# Antibody Fv design review: L-dopachrome isomerase

The target is L-dopachrome isomerase from Mytilus.

Target sequence: MCEQNYIEGGSKGQRFCPTLCIHMSFRSSHLCFVYSMPKIIIHTNIKNEDIPDDFEEKVAQKVSDVVGYPIEIIYVSVTPGDRMIHNGSRDPMAFVDIDTALKFNEEVNPGYTVKFQEFFTKALNIPLSRLVLHYHDAKVSDYGVYRRAPEYKHEQYFSQ

Starting Fv, numbered sequentially along each chain: VH: QVQLVQSGAEVKKPGASVKVSCKASGYDFTQYYIHWVRQAPGQGLEWMGWIFPLFGITNYAQKVQGRVTMTADTSTSTAYMDLRSLRSDDTAVYYCARTEPPTGILVWGQGTTVTVSS VL: DIVMTQTPLSLSVTPGQPASISCKSSQSIEYIDGDIYLYWYLQKPGQPPQLLIYEVSNRASGVPDRFSGSGSGTDFTLKISRVEAEDVGIYYCMQYWKNLYTFGQGTKVEIK

Backbone model:
Amino acid sequence: MCEQNYIEGGSKGQRFCPTLCIHMSFRSSHLCFVYSMPKIIIHTNIKNEDIPDDFEEKVAQKVSDVVGYPIEIIYVSVTPGDRMIHNGSRDPMAFVDIDTALKFNEEVNPGYTVKFQEFFTKALNIPLSRLVLHYHDAKVSDYGVYRRAPEYKHEQYFSQ
Amino acid sequence: QVQLVQSGAEVKKPGASVKVSCKASGYDFTQYYIHWVRQAPGQGLEWMGWIFPLFGITNYAQKVQGRVTMTADTSTSTAYMDLRSLRSDDTAVYYCARTEPPTGILVWGQGTTVTVSS
Amino acid sequence: DIVMTQTPLSLSVTPGQPASISCKSSQSIEYIDGDIYLYWYLQKPGQPPQLLIYEVSNRASGVPDRFSGSGSGTDFTLKISRVEAEDVGIYYCMQYWKNLYTFGQGTKVEIK
Repeated sequence: MCEQNYIEGGSKGQRFCPTLCIHMSFRSSHLCFVYSMPKIIIHTNIKNEDIPDDFEEKVAQKVSDVVGYPIEIIYVSVTPGDRMIHNGSRDPMAFVDIDTALKFNEEVNPGYTVKFQEFFTKALNIPLSRLVLHYHDAKVSDYGVYRRAPEYKHEQYFSQ
Repeated sequence: QVQLVQSGAEVKKPGASVKVSCKASGYDFTQYYIHWVRQAPGQGLEWMGWIFPLFGITNYAQKVQGRVTMTADTSTSTAYMDLRSLRSDDTAVYYCARTEPPTGILVWGQGTTVTVSS
Repeated sequence: DIVMTQTPLSLSVTPGQPASISCKSSQSIEYIDGDIYLYWYLQKPGQPPQLLIYEVSNRASGVPDRFSGSGSGTDFTLKISRVEAEDVGIYYCMQYWKNLYTFGQGTKVEIK
């Protein structure tokens, strides 16, 4: 059972922690659900065939290294070939939405921006003026994602 | 702000186990890696592995694979490193450290001396 | 697995003279955008490592400008333009790649 405060959201958010262990009636069970997962959504007018084959993998690895998440929990989606315009131009451009929990704020975001601007402009071969980064600082409870820790066992979590 | 405070020194015999604790404060413990690094007397720094507390995900250095278990107690914001089947060459100072995004700089605990002697 | 190799392993320097420490990685640690997560630490006896340089060439806060870092690809260098008494200790290069940290063997710097 999770004894941490669980923020409101869903009728099942009793005393379980953000890693929502089984409902209170199953207090002895510890199957944790992850609901704070990094998600990167990329929209671009670059055609699918002009995006590098390994682009999603490189995005996942860059986010993993810069923000500090295990790569296996990162979601990346790329939508190529969108109809896009900026400043009257249909030249290559991209919107990048980076969604995490509790890692984005006004103090740290400039540091992320420097790194992601360098990465995405190079990776997509677009000028800086045609890249938009949008950081989403979600609450831990804003995600509904099932996750079980690799090699999870009761004794590993509760060895005393 | 960010602090990592480790448990005290330990003296163990060969074949025993040791469990070093690392209590974190000043940040959201669940969202950041904790790395474990050791240093034998007169030797360099050796990375042992990391844990991501929120999911209990671990990655161990090959040299200690099979003998180490890293865990985290999110209710107390404490990470643990349990090293089993101790040998004399496990004598070292053991550090926990937190990765500081976006630079990857490490914030270090004070270290825990573990002495393995017969 | 990435191996970081430091040379020399020991360096004895006359006060006020320059010192140079090399660190080589077994494979490139450079991202396509040119980012390199390569760090230099100084460890004094009985203390945890202290950061000197992050990301190849950036001095950490409070680090004197006599320390400079450079390099690319697999070859990296820490330079001390004028070694002072407080610079004595063991210098480590450290890299961060795919959330793994790897240290060089260390370079002991002593004053003659």

All structures and binding changes here are computed predictions, not measurements.

## 1. Heavy Y32V/Y33D, light D35I

Heavy Tyr32 grazes target Leu102 and Lys103, while heavy Tyr33 rests on target Gly68 through Pro70 and hydrogen-bonds to the Tyr69 backbone. Light Asp35 forms salt bridges with target Lys62 and Lys115.

The variant is predicted to bind far less favorably than the starting baseline. It has no reliable pose. Losing aromatic packing and charge pairing is a plausible cause, but the substitutions cannot be judged separately.

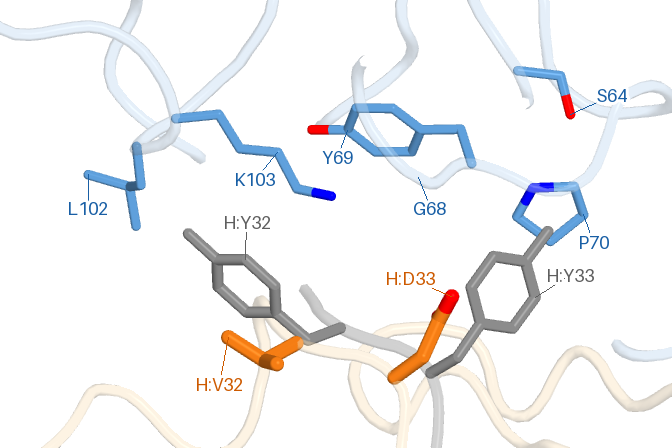
Heavy Y32V/Y33D overlaid on the earlier pose near target Tyr69, Pro70 and Lys103, with old side chains gray, new ones orange and target residues blue. Each close-up shows one of several predicted models, with close polar atoms joined by dashes; the description keeps to bonds found in a majority of the models.

## 2. Heavy Q31L

Heavy Gln31 hydrogen-bonds to target Ser36 and Tyr69 and has a backbone hydrogen bond with Lys103.

Think of Q31L as neutral for predicted binding. The pose shifts, and leucine meets target Leu102 while keeping the backbone bond. Nonpolar packing may offset the lost polar contacts. The baseline stays.

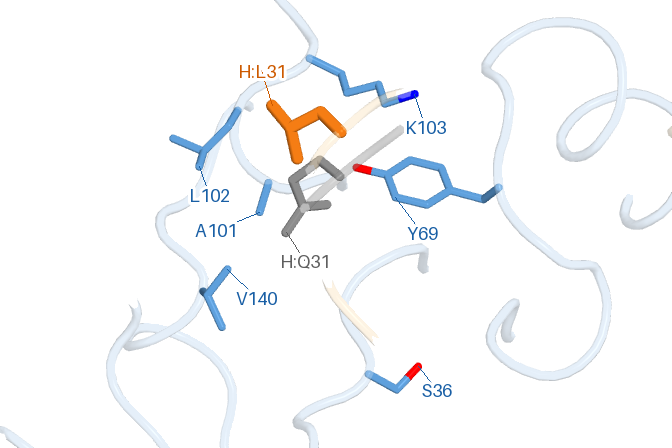
Heavy Q31L beside target Ser36, Tyr69, Leu102 and Lys103.

## 3. Heavy Q31G/Y33I, light N99Q

Besides heavy Gln31 and Tyr33, both bonded to target Tyr69, this variant replaces light Asn99, which hydrogen-bonds with target Ser64 and Asp65.

Under these substitutions, predicted binding is essentially unaffected, and none is kept. In a shifted pose, heavy Gly31 retains the backbone bond, heavy Ile33 touches only target Pro70, and light Gln99 bonds to the backbone of target Ile71. New contacts may balance the losses.

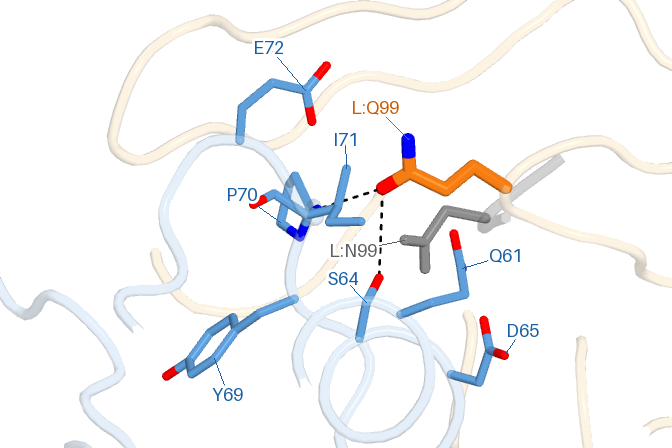
Light N99Q near target Ser64, Asp65 and Ile71.

## 4. Light I32F

Light Ile32 sits against target Lys58, Phe119 and Ala123, all in helices.

The I32F variant is predicted to bind more favorably and becomes the baseline. Phenylalanine keeps those partners and adds target Lys122, with which light Asp33 gains a backbone hydrogen bond. The larger ring probably covers more of this patch, including the nonpolar stems of the lysines.

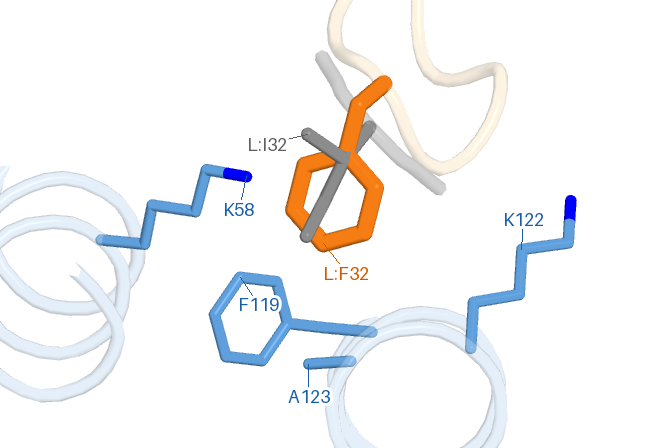
Light I32F among target Lys58, Phe119, Lys122 and Ala123.

## 5. Heavy Q31E/F55Y, light F32I

Heavy Gln31 now bonds with target Tyr69 and Lys103, and heavy Phe55 contacts target Tyr35, Met37, Ile73 and Arg147. Light Phe32 covers the helical patch.

Think of this combination as a predicted downgrade, so the baseline stays. Heavy Glu31 keeps its bonds, heavy Tyr55 trades some packing for hydrogen bonds to target Ser36, and light Ile32 loses target Lys122. Undoing I32F likely contributes, though the heavy substitutions may too.

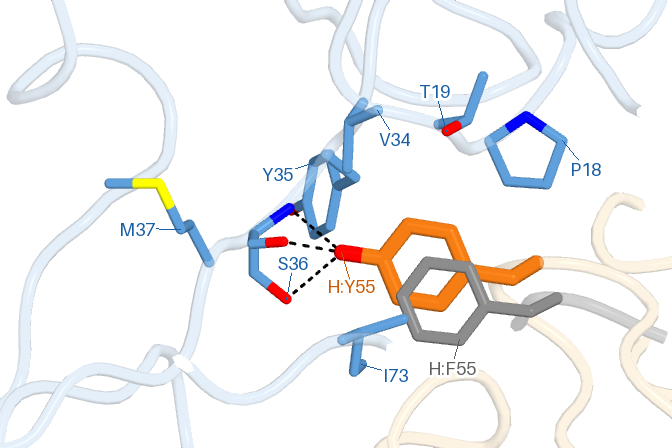
Heavy F55Y near target Tyr35, Ser36, Met37 and Ile73.

## 6. Heavy I57E

Heavy Ile57, in CDR-H2, lies against target Pro70 and Glu72.

Under I57E, predicted binding is far worse, and isoleucine stays. The complex cannot be modelled with confidence. Glutamate probably both weakens the nonpolar contact with Pro70 and repels Glu72.

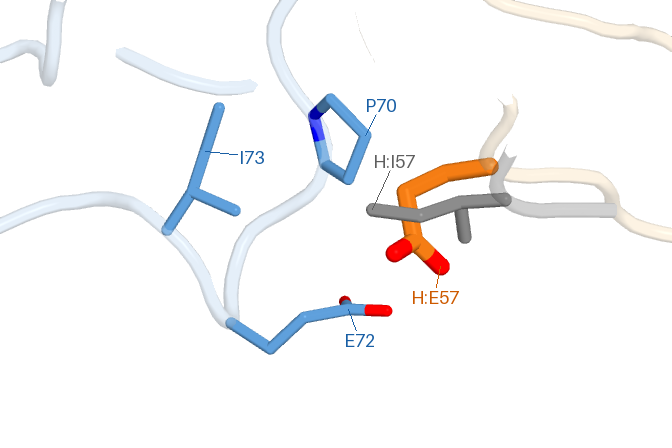
Heavy I57E overlaid on the earlier pose beside target Pro70, Glu72 and Ile73.

## 7. Heavy T99G

Heavy Thr99, in CDR-H3, has no consistent target contact.

Modelled binding is more favorable for the T99G variant, which becomes the baseline. Glycine has no consistent contact either, but the pose moves. Heavy Pro101 leaves target Val67 and Tyr112 for Asp65, which light Tyr37 also reaches. The effect looks indirect, perhaps because glycine lets the loop settle differently.

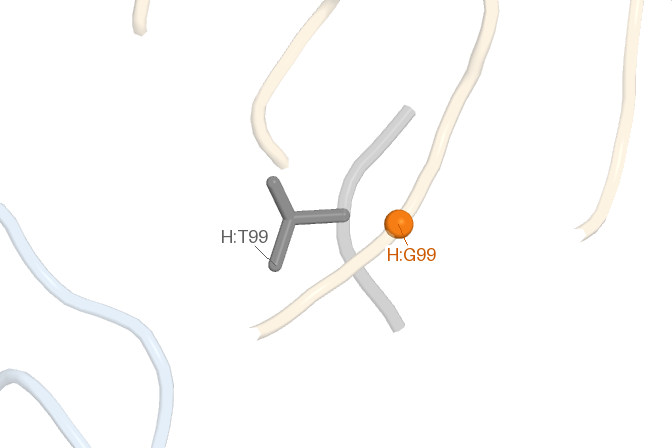
Heavy T99G, with the old binder overlaid on the new pose and no target residue close enough to draw.

## 8. Heavy Q31L

In this baseline, heavy Gln31 hydrogen-bonds to target Ser36, touches Leu102 and has its backbone bond with Lys103.

Think of Q31L as again neutral for predicted binding; it is not kept. The pose shifts and leucine loses the Ser36 bond, suggesting that this bond adds little net benefit.

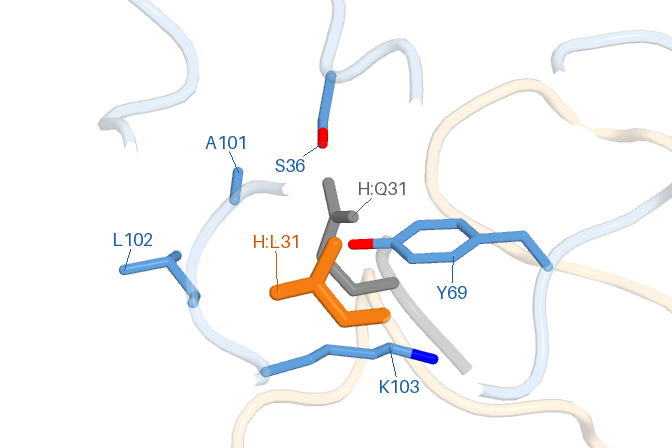
Heavy Q31L near target Ser36, Leu102 and Lys103.

## 9. Heavy Q31W

Tryptophan replaces the same heavy glutamine beside target Ser36, Leu102 and Lys103.

Under Q31W, modelled binding is about the same, and the baseline stays. With the pose shifted, tryptophan spreads over target Ser36, Tyr69 and Leu102, and the backbone bond persists. The site appears to accept bulk without rewarding it.

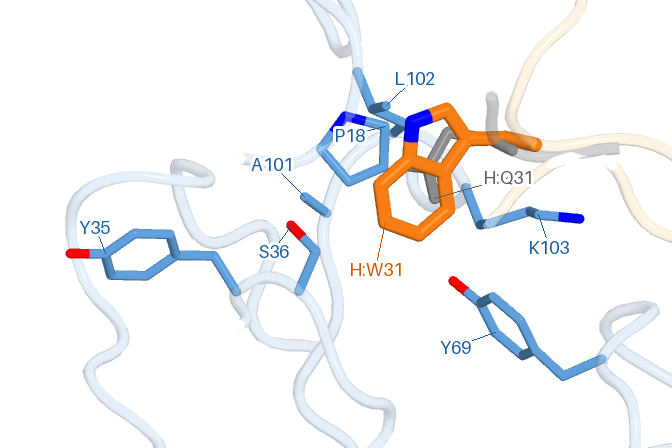
Heavy Q31W among target Ser36, Tyr69, Leu102 and Lys103.

## 10. Heavy Q31L/F55Y, light K98E

Alongside heavy Gln31, this variant changes heavy Phe55, which contacts target Tyr35, Ile73 and Arg147, and light Lys98, which touches target Gln61.

The variant is predicted to bind about as favorably as the baseline and is not adopted. Heavy Leu31 behaves as before. Heavy Tyr55 loses target Arg147 but gains Met37 and a bond to the Ser36 backbone. Light Glu98 still touches Gln61, an uncharged target residue that may tolerate either charge.

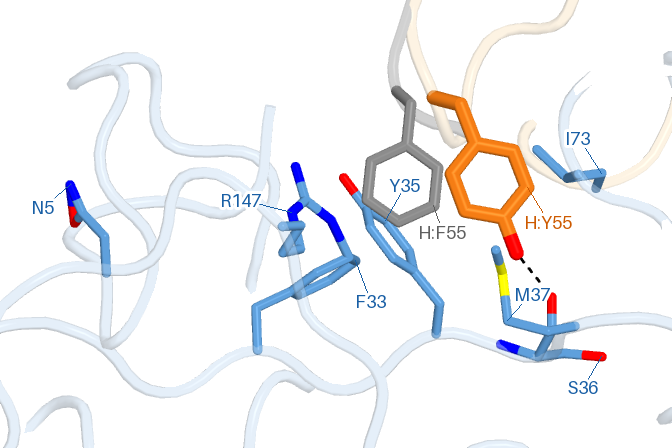
Heavy F55Y near target Tyr35, Ser36, Ile73 and Arg147.

## 11. Heavy Q31L/G104R, light K98E

Heavy Gln31 and light Lys98 start with the same partners, while heavy Gly104 in CDR-H3 has no lasting target contact.

Think of this combination as a predicted upgrade, and the new baseline. Heavy Leu31 keeps target Leu102 and Lys103, but neither heavy Arg104 nor light Glu98 steadily engages the target. The pose shifts, bringing heavy Pro101 onto target Val67 and Gly68, and heavy Thr103 onto target Asp65. Variants 8 and 10 hint at an indirect effect of G104R, but no variant isolates it.

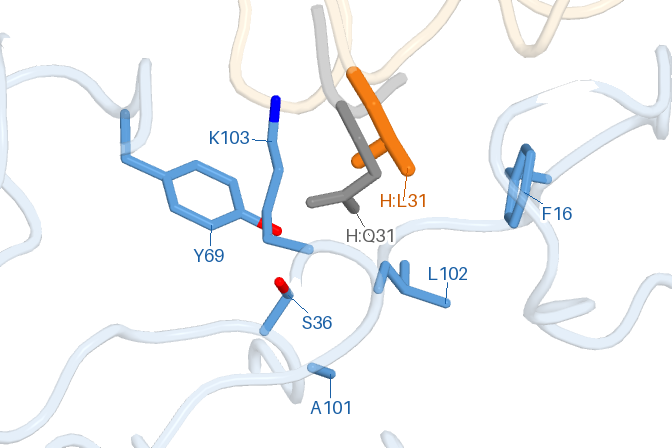
Heavy Q31L beside target Tyr69, Leu102 and Lys103.

## 12. Heavy D28S/L31E, light F32I

Heavy Asp28 has no regular partner, heavy Leu31 contacts target Leu102 and Lys103, and light Phe32 covers the patch around target Phe119.

Under these substitutions, predicted binding is far worse, and the baseline stays. No dependable pose emerges. Removing the light-chain ring probably hurts, but the known contacts do not explain so large a drop.

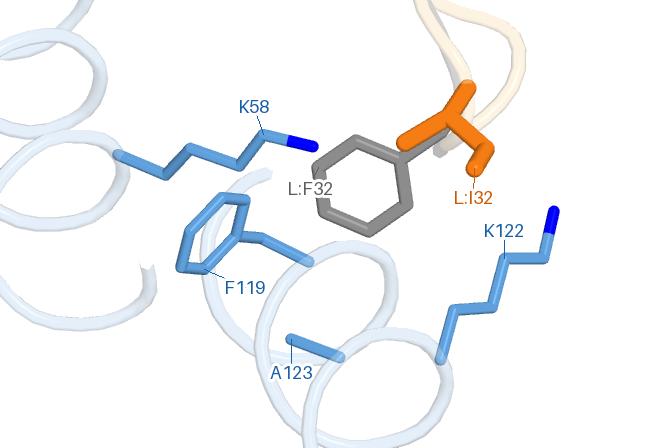
Light F32I overlaid on the earlier pose among target Lys58, Phe119, Lys122 and Ala123.

## 13. Heavy Y27H/F52A/L54I

Heavy Phe52 presses against target Tyr69 and Pro70. Heavy Leu54 only brushes target Ser36, and heavy Tyr27 lacks a stable contact.

The variant's computed binding is far less favorable than the baseline's, and it is dropped. Its placement is uncertain. F52A is the likeliest cause, since alanine cannot fill a ring's space, but it is not tested alone.

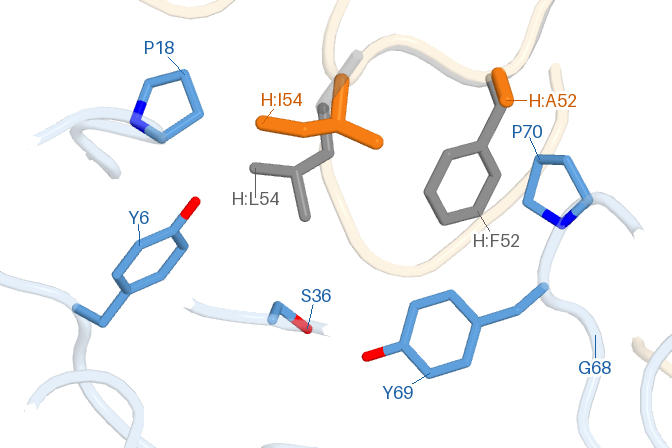
Heavy F52A/L54I overlaid on the earlier pose near target Ser36, Tyr69 and Pro70.

## 14. Heavy P101M

Heavy Pro101, in CDR-H3, rests on target Val67 and Gly68.

Think of P101M as a downgrade to predicted binding; proline stays. Methionine merely skims target Asp65 and Val66 in a shifted pose, and light Asn99 loses a hydrogen bond to target Gln61. Proline's compact, rigid ring probably fits this surface better than a long, flexible chain.

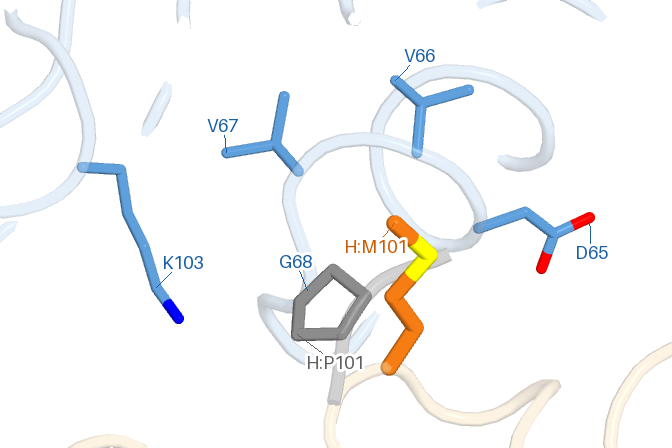
Heavy P101M beside target Asp65, Val66, Val67 and Gly68.

## 15. Heavy T30M

Heavy Thr30, in CDR-H1, makes no sustained target contact.

Under T30M, predicted binding is essentially unaffected, and the baseline stays. Although the pose moves, methionine finds no steady partner either, which likely explains the result.

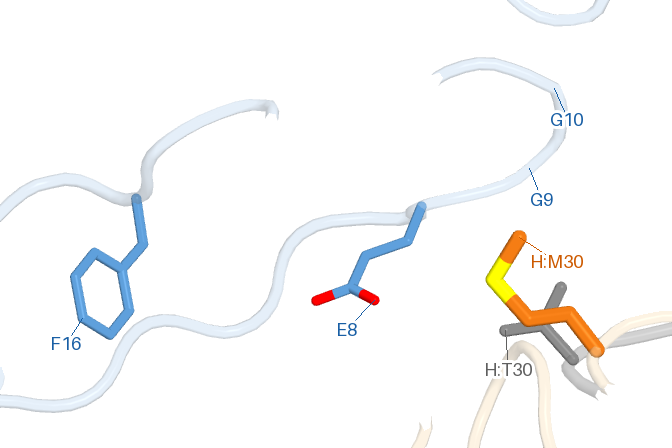
Heavy T30M with target Glu8, Gly9, Gly10 and Phe16.

## 16. Heavy F55L

Heavy Phe55, in CDR-H2, now touches target Val34, Ser36, Ile73 and Arg147.

The F55L variant is predicted to bind about as favorably as the baseline and is not adopted. Leucine keeps only Val34 and Ile73, suggesting that nonpolar contact is enough here.

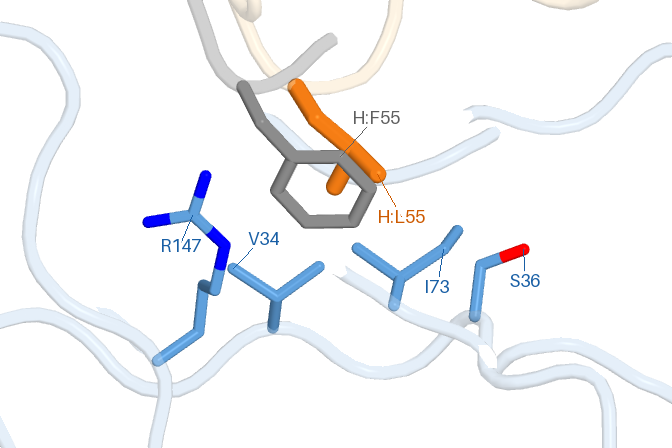
Heavy F55L among target Val34, Ser36, Ile73 and Arg147.

## The best design and what the target wants

Variant 11 is the best overall, carrying heavy Q31L/T99G/G104R and light I32F/K98E. It is predicted to bind far better than the start, with a confidently modelled interface.

Final Fv: VH: QVQLVQSGAEVKKPGASVKVSCKASGYDFTLYYIHWVRQAPGQGLEWMGWIFPLFGITNYAQKVQGRVTMTADTSTSTAYMDLRSLRSDDTAVYYCARGEPPTRILVWGQGTTVTVSS VL: DIVMTQTPLSLSVTPGQPASISCKSSQSIEYFDGDIYLYWYLQKPGQPPQLLIYEVSNRASGVPDRFSGSGSGTDFTLKISRVEAEDVGIYYCMQYWENLYTFGQGTKVEIK

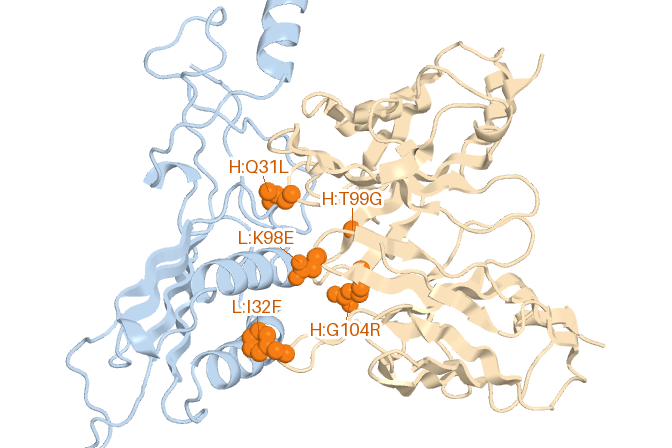
The final complex, with the target pale blue, the binder pale orange and side chains that differ from the start as orange spheres.

On the target's helices, the predictions favor phenylalanine over isoleucine at light 32, against target Lys58, Phe119, Lys122 and Ala123. Nearby, acidic light Asp33, Asp35 and Glu55 complement target Lys62 and Lys115, while polar light Tyr96 and Asn99 bond to target Gln61. These charged and polar positions are not tested individually.

Around target Pro70, the predictions favor nonpolar packing from heavy Phe52 and Ile57, joined by heavy Tyr33, where isoleucine is tolerated in one combination. In CDR-H3 they favor glycine at heavy 99 and proline at heavy 101, with a possible contribution from heavy Arg104, so loop shape appears to matter alongside direct contact. Heavy 31 and 55 accept different hydrophobic side chains with little predicted change.

The predictions argue against an acid at heavy 57 and methionine at heavy 101. More tentatively, since the evidence comes from combined substitutions, they also disfavor shrinking heavy Phe52, placing an acid at heavy 33 and removing the charge of light Asp35.